# Side-chain replacements in a nanobody directed at ribosomal protein bS6

A methionine, flexible and nonpolar, sits on a β-strand of small ribosomal subunit protein bS6, among hydrophobic and charged neighbours. This surface was the site considered for a nanobody binder.

Target sequence: MDRFYEVMFIVRPDLAEEEVDKIIASLEQTVTNGGGTIRSTEKMGRRKLAYLVRKFSEGNYILLTVDADGPLVAELERRLRVTEQVIKFITVRMDEEEKRLNKIKAIRASRTKVSDQPAAVEAAEAPAAPAAQEESAPASA

Starting binder: QLQLVESGGGLVQAGGSMRLSCAASRNIAYMVMGWHRQAPGKQRELVAKILTTSQRVADSVKGRFTISRDNTKNTVYLQMNSLKVEDTAVYYCAAFGLLFGEKYWGQGTQVTVSS

Folding the sequences together gives this model.
């Protein structure tokens, strides 16, 4: 798997732990059935929300870290969206941040008298065009 | 409101090491935490960030700087080794809440690397 994601979601605070465990297991199964890998699962505890969500002021935070491709993450998001007990979620694609940092690689170390260093090779920049489908908000950057 | 307070900055010889700390006023386990720096005459740049189990560092400090967090103390650290004069900057702690989009900045701590 050449991508990994962090998937953070909040479940209702009034669930029994067995219910929470079933939700987590179902999502983990979705990942493994789709050919992905669970790197970790963390129950991060009950926390106050920054604002009310569906009348809840608190929720139980869970983090999944997964190796998965885009279609698999899209399926995971669909399952999260239809799971009534999940009140909010987000996915973070970690390789996008790595791509941005790699563009600054010209400032990499060793400013010693470079005898002959032409422009950096741009082979590390895969042509990602994610701007078309995930824009429910106007993220111009 | 989340408040972030940096500490650990100061003067250090080139080649030396220094550890910055960022104390948060409340739990930060669910937030993306990061260190940014702003050198004189330059724009603020990301140095390192950490989300729970995932971390990234800028290429310019890769192999020299390490970010870590201790959620039981609500504290984030930046270990800086093999320091260079070009690392001289004000270092800022930042927090970003993924689910609700909130952003917080510390006031900064000065790091000066002398040759």

All structures and outcomes were computed, with each effect judged at a modelled interface and none measured. Numbering runs sequentially along each chain and follows no antibody scheme. Each variant was built on and compared with the reference, the best design up to that point.

## Y30I/R56K/F100Q

With Y30I/R56K/F100Q, predicted binding dropped. The replacements lay in CDR1, CDR2 and CDR3 respectively. Neither the start nor this variant could be placed reliably on the target, and no single replacement could be blamed.

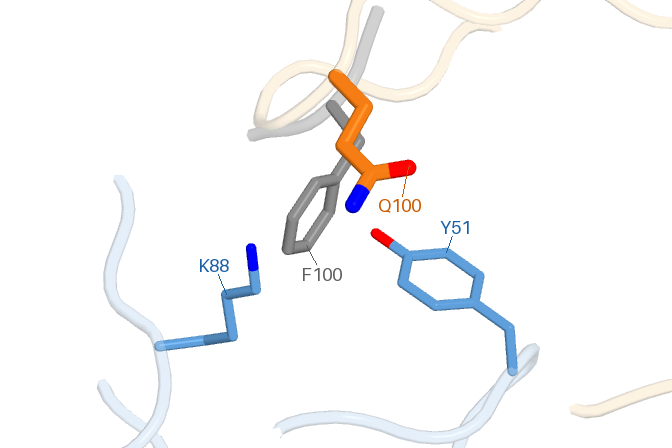
F100Q near target Y51 and K88, with the old side chain gray, the new one orange and target residues blue. Only one of the repeated predictions is pictured each time, with dashes for its possible hydrogen bonds; a bond that most other predictions lack is treated as absent in the text.

## Y30F

When Y30F was present, the modelled hold on the target stayed about level. Unlike the start, this variant had a defined pose, with the phenylalanine against target M8, M44, Y61 and L63. The hydroxyl seemed dispensable, but the start remained the reference.

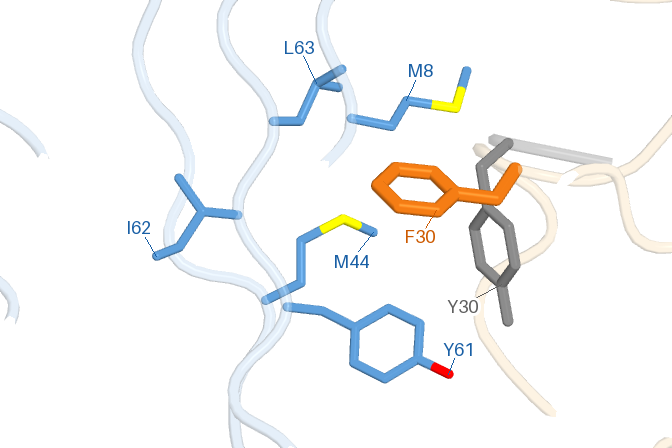
Y30F with target M8, M44, Y61 and L63.

## L99M

The L99M variant was predicted to bind about as tightly as the reference. The CDR3 leucine had lacked a reliable placement, whereas methionine lay against target M8, F9, I10, K88, F89 and I90. This largely nonpolar fit brought no clear gain alone, and the reference stood.

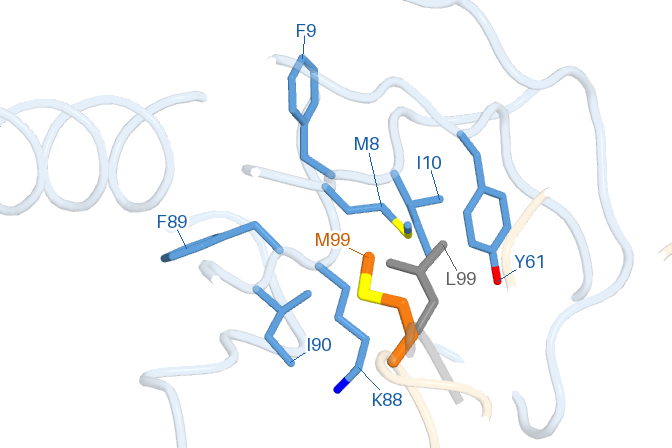
L99M with target M8, I10, Y61 and I90.

## Y30Q

Computed binding fell with Y30Q, which was discarded. No dependable pose explained the loss, although the tolerance of phenylalanine suggested that an aromatic ring suited this position better than a polar amide.

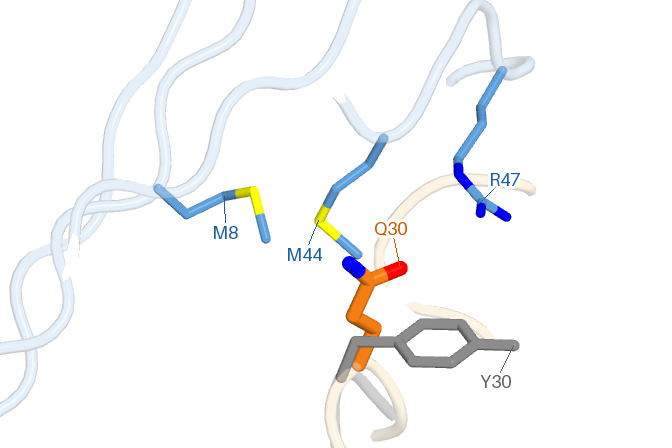
Y30Q with target M8, M44 and R47.

## L51F/T53H/L99M

With L51F/T53H/L99M in place, the predicted hold tightened, and this variant became the reference. The previously uncertain pose was now defined. In CDR2, F51 rested on target E6, M8 and V92, while H53 made a backbone hydrogen bond to target E6, hydrogen-bonded to E42 and touched T65. Binder M99 occupied the same patch as when tried alone.

Since L99M by itself had been neutral, the gain probably required at least one CDR2 replacement, though their contributions were not separated.

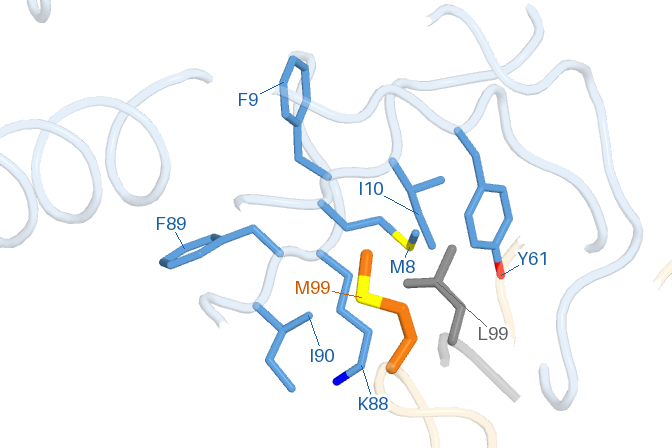
L99M, within L51F/T53H/L99M, with target M8, I10, Y61 and I90.

## K103E

The K103E variant was predicted to bind less tightly and was set aside. Both CDR3 side chains only grazed target A141, but the pose moved and binder S54 lost its packing against target F4. Reversing the charge may have been unfavorable near the target's glutamate-bearing tail.

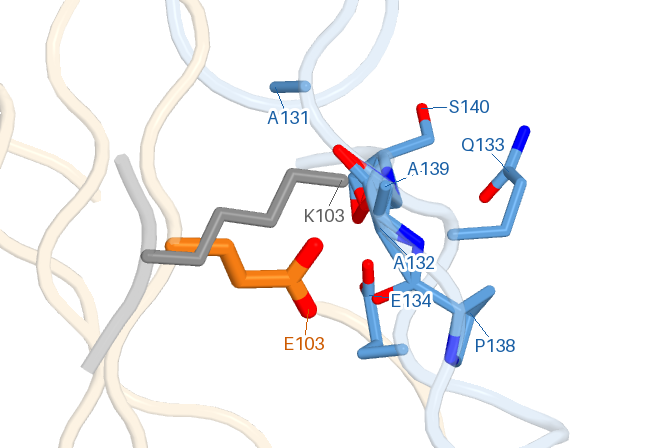
K103E with target Q133, E134, P138 and S140.

## E102D

Modelled binding dropped sharply with E102D, so glutamate stayed. This CDR3 residue had merely brushed target A50, yet shortening it by a methylene left no trustworthy pose. The contacts did not explain so large a loss.

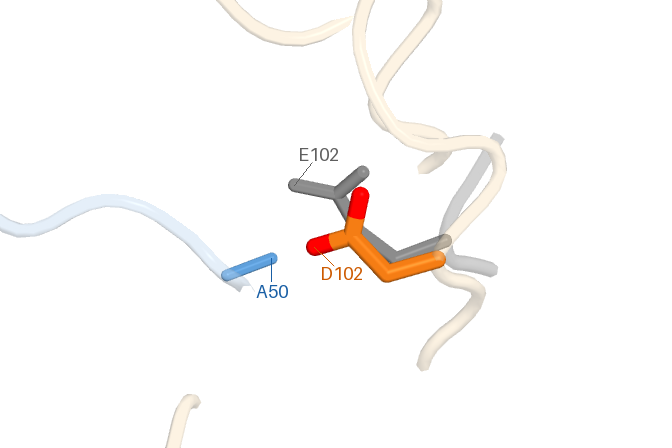
E102D with target A50.

## R56Y

Once R56Y was present, the computed hold tightened, and the replacement was carried forward. The CDR2 arginine had made no lasting contact, whereas tyrosine lay against the target's helical E98. The pose adjusted, bringing binder H53 onto target F4. The ring plausibly offered a firmer packing surface than the flexible arginine.

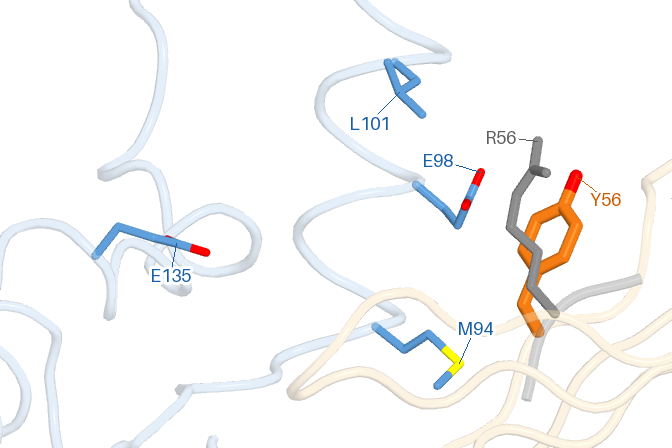
R56Y with target M94, E98 and L101.

## F100Y

The F100Y variant was predicted to bind far less tightly and was rejected. In CDR3, F100 had nestled among target I10, L49, A50, Y51, V53 and K88, but with tyrosine the pose became uncertain. This mostly nonpolar pocket probably lacked room or a hydrogen-bond partner for the hydroxyl.

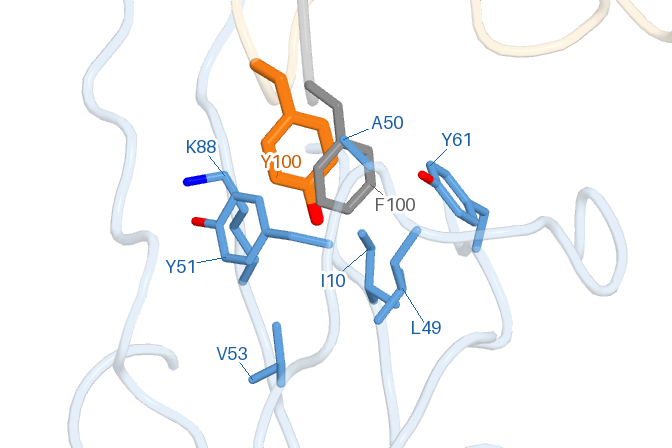
F100Y with target I10, L49, Y51, V53 and K88.

## F51V

Predicted binding fell steeply with F51V, and phenylalanine was retained. Its ring had spanned target E6, M8, V92 and M94, while valine scarcely reached M94. As the pose moved, binder T52 traded packing on target L63 for E6, and binder H53 lost its backbone hydrogen bond to E6 and its contact with T65. The ring's bulk apparently helped seat the surrounding loop.

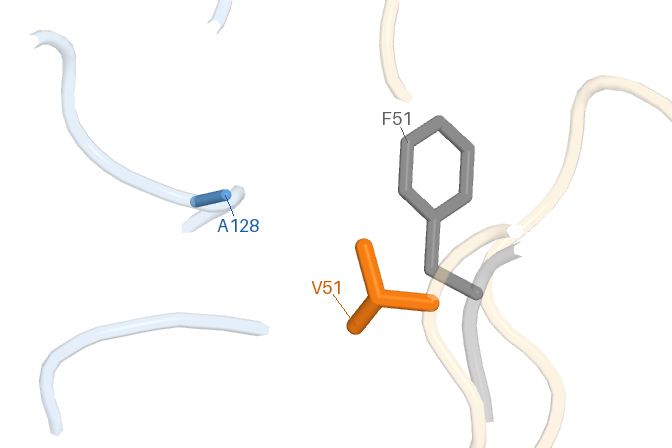
F51V with target A128.

## F96N

With F96N, the modelled hold strengthened, giving a new reference. Neither residue at this CDR3 position touched the target steadily, so the effect was presumably indirect. In the shifted pose, binder Y56 reached target M94 and binder M99 reached target Y61, while binder N27 left target R47.

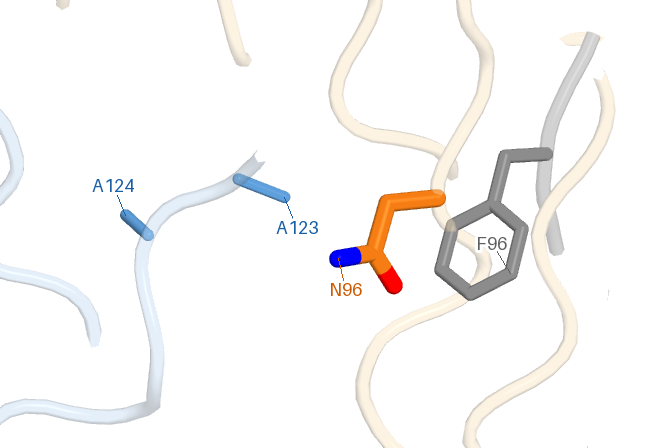
F96N with target A123 and A124.

## T52V

The T52V variant was predicted to bind more tightly and became the reference. Exchanging a hydroxyl for a methyl in CDR2 removed a hydrogen bond to target E6, preserved contact with target L63 and shifted the pose. A wholly nonpolar side chain may have suited that leucine enough to outweigh the lost bond.

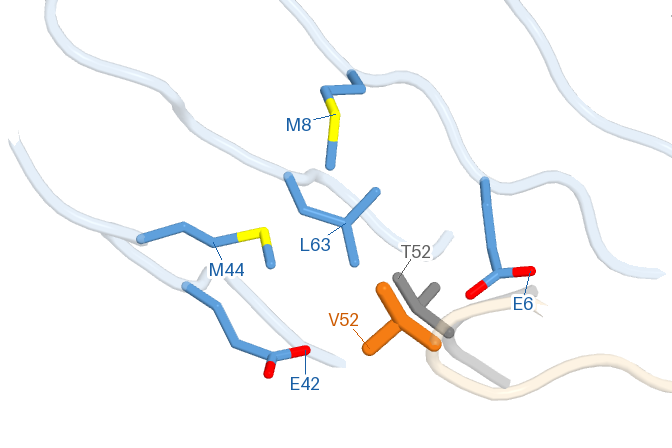
T52V with target E6, M8 and L63.

## G101E

Computed binding declined with G101E, which was not kept. The CDR3 glycine had no stable contact, and glutamate formed a salt bridge with target K88. In the altered pose, binder Y30 gained packing on target M44 and a hydrogen bond to R47, and binder V32 moved from target M94 to V92.

However, binder K49 lost its salt bridge to target E98, and binder S54 its backbone hydrogen bond to target E6. These losses, perhaps with that of glycine's flexibility, seemed to outweigh the gains.

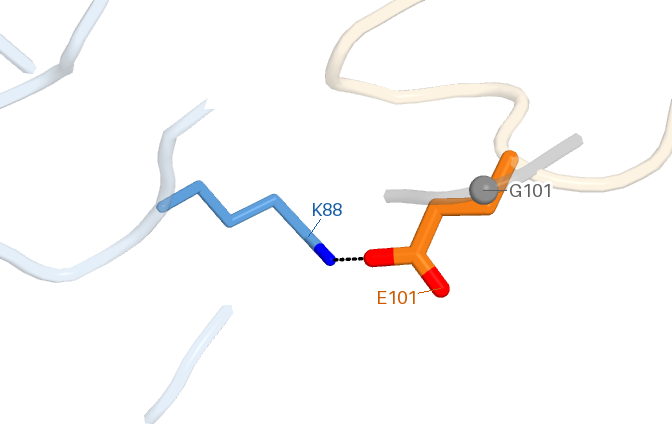
G101E with target K88.

## S54R

When S54R was present, the predicted hold loosened greatly, so serine stayed. This small CDR2 residue had touched target F4 and hydrogen-bonded to E6 through backbone and side chain. Arginine gave up those bonds, instead bonding to the target's F4 backbone, lying against F4 and M94 and pairing with D95.

The binder shifted, its F51 gaining target L63 and its Y30 losing target M8. The long side chain probably disturbed the close fit around E6.

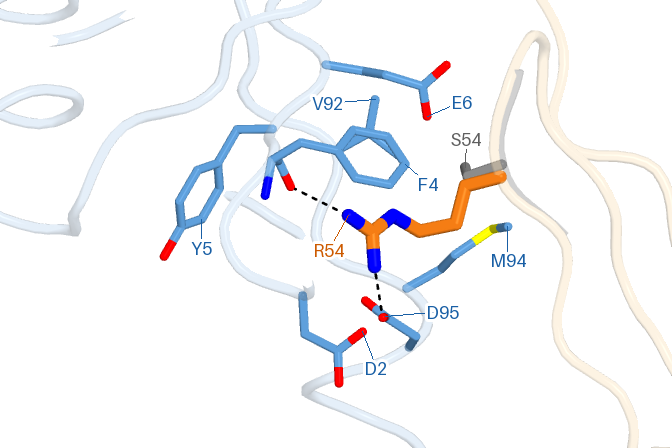
S54R with target F4, E6, M94 and D95.

## Y56D

The Y56D variant was predicted to bind far more weakly and was discarded. Tyrosine's contact with target E98 gave way to an unresolved pose, consistent with lost ring packing and repulsion between carboxylates.

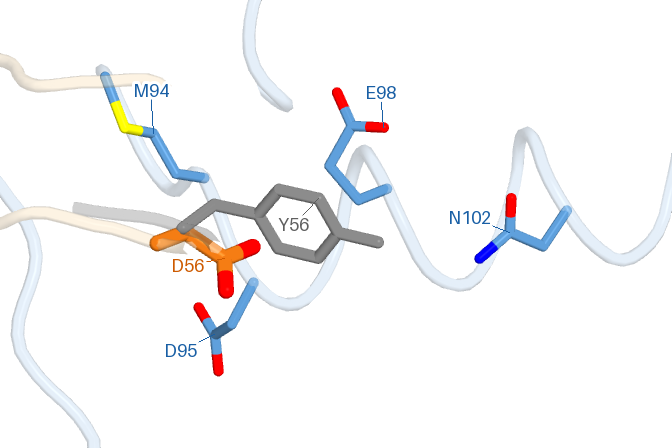
Y56D with target M94, D95, E98 and N102.

## Y56E

Modelled binding dropped sharply with Y56E, leaving the reference unchanged. The longer acid also yielded no reliable pose, suggesting that extra reach could not offset a negative charge and a missing ring beside target E98.

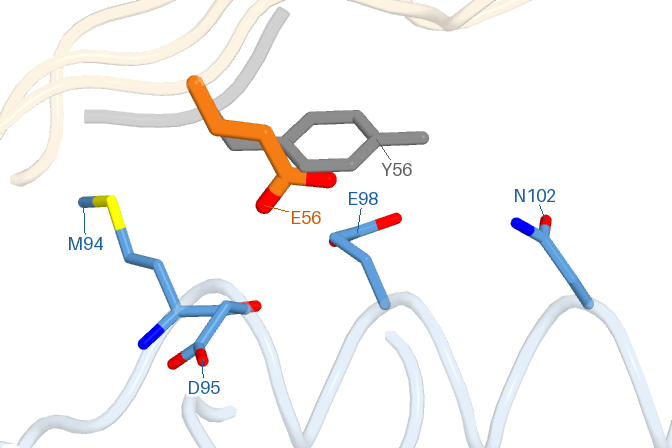
Y56E with target M94, D95, E98 and N102.

## L51F/T52V/T53H/R56Y/F96N/L99M

The best design combined these replacements. It had a confidently modelled interface and was predicted to bind far better than the start.

Final binder: QLQLVESGGGLVQAGGSMRLSCAASRNIAYMVMGWHRQAPGKQRELVAKIFVHSQYVADSVKGRFTISRDNTKNTVYLQMNSLKVEDTAVYYCAANGLMFGEKYWGQGTQVTVSS

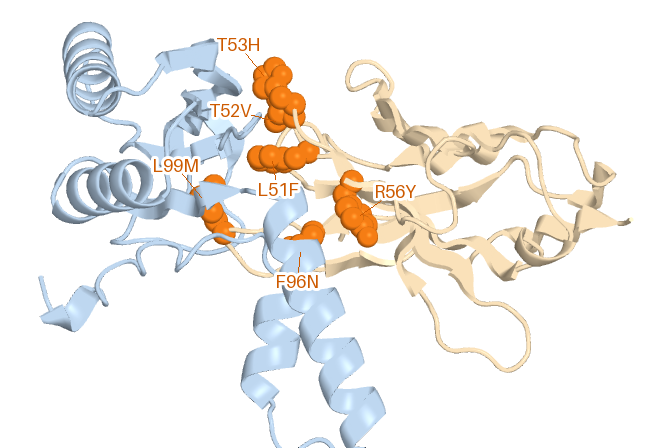
The final complex, with the target pale blue, the binder pale orange and side chains differing from the start as orange spheres.

## What the predictions favored

The predictions favored nonpolar cover for the target's sheet and adjoining loop. Binder M99 lay over target M8, I10 and I90, binder L98 against I90, and binder F100 in the pocket by target L49 and Y51. An aromatic residue at binder position 30, a bulky ring at 51 and a small hydrophobe at 52 extended that cover.

The target's acidic residues were best met by hydrogen bonds from binder H53 and a compact S54, and by ring packing from Y56. Binder K49 and K103 formed salt bridges with target E98 and E125 respectively. Despite little or no direct contact, asparagine was preferred at binder position 96 and glutamate at 102.

The predictions disfavored acids at binder positions 56, 101 and 103, glutamine at 30, a hydroxyl on F100, smaller side chains at 51 and 102, and arginine at 54. New salt bridges did not pay when they came at the cost of existing bonds around target E6.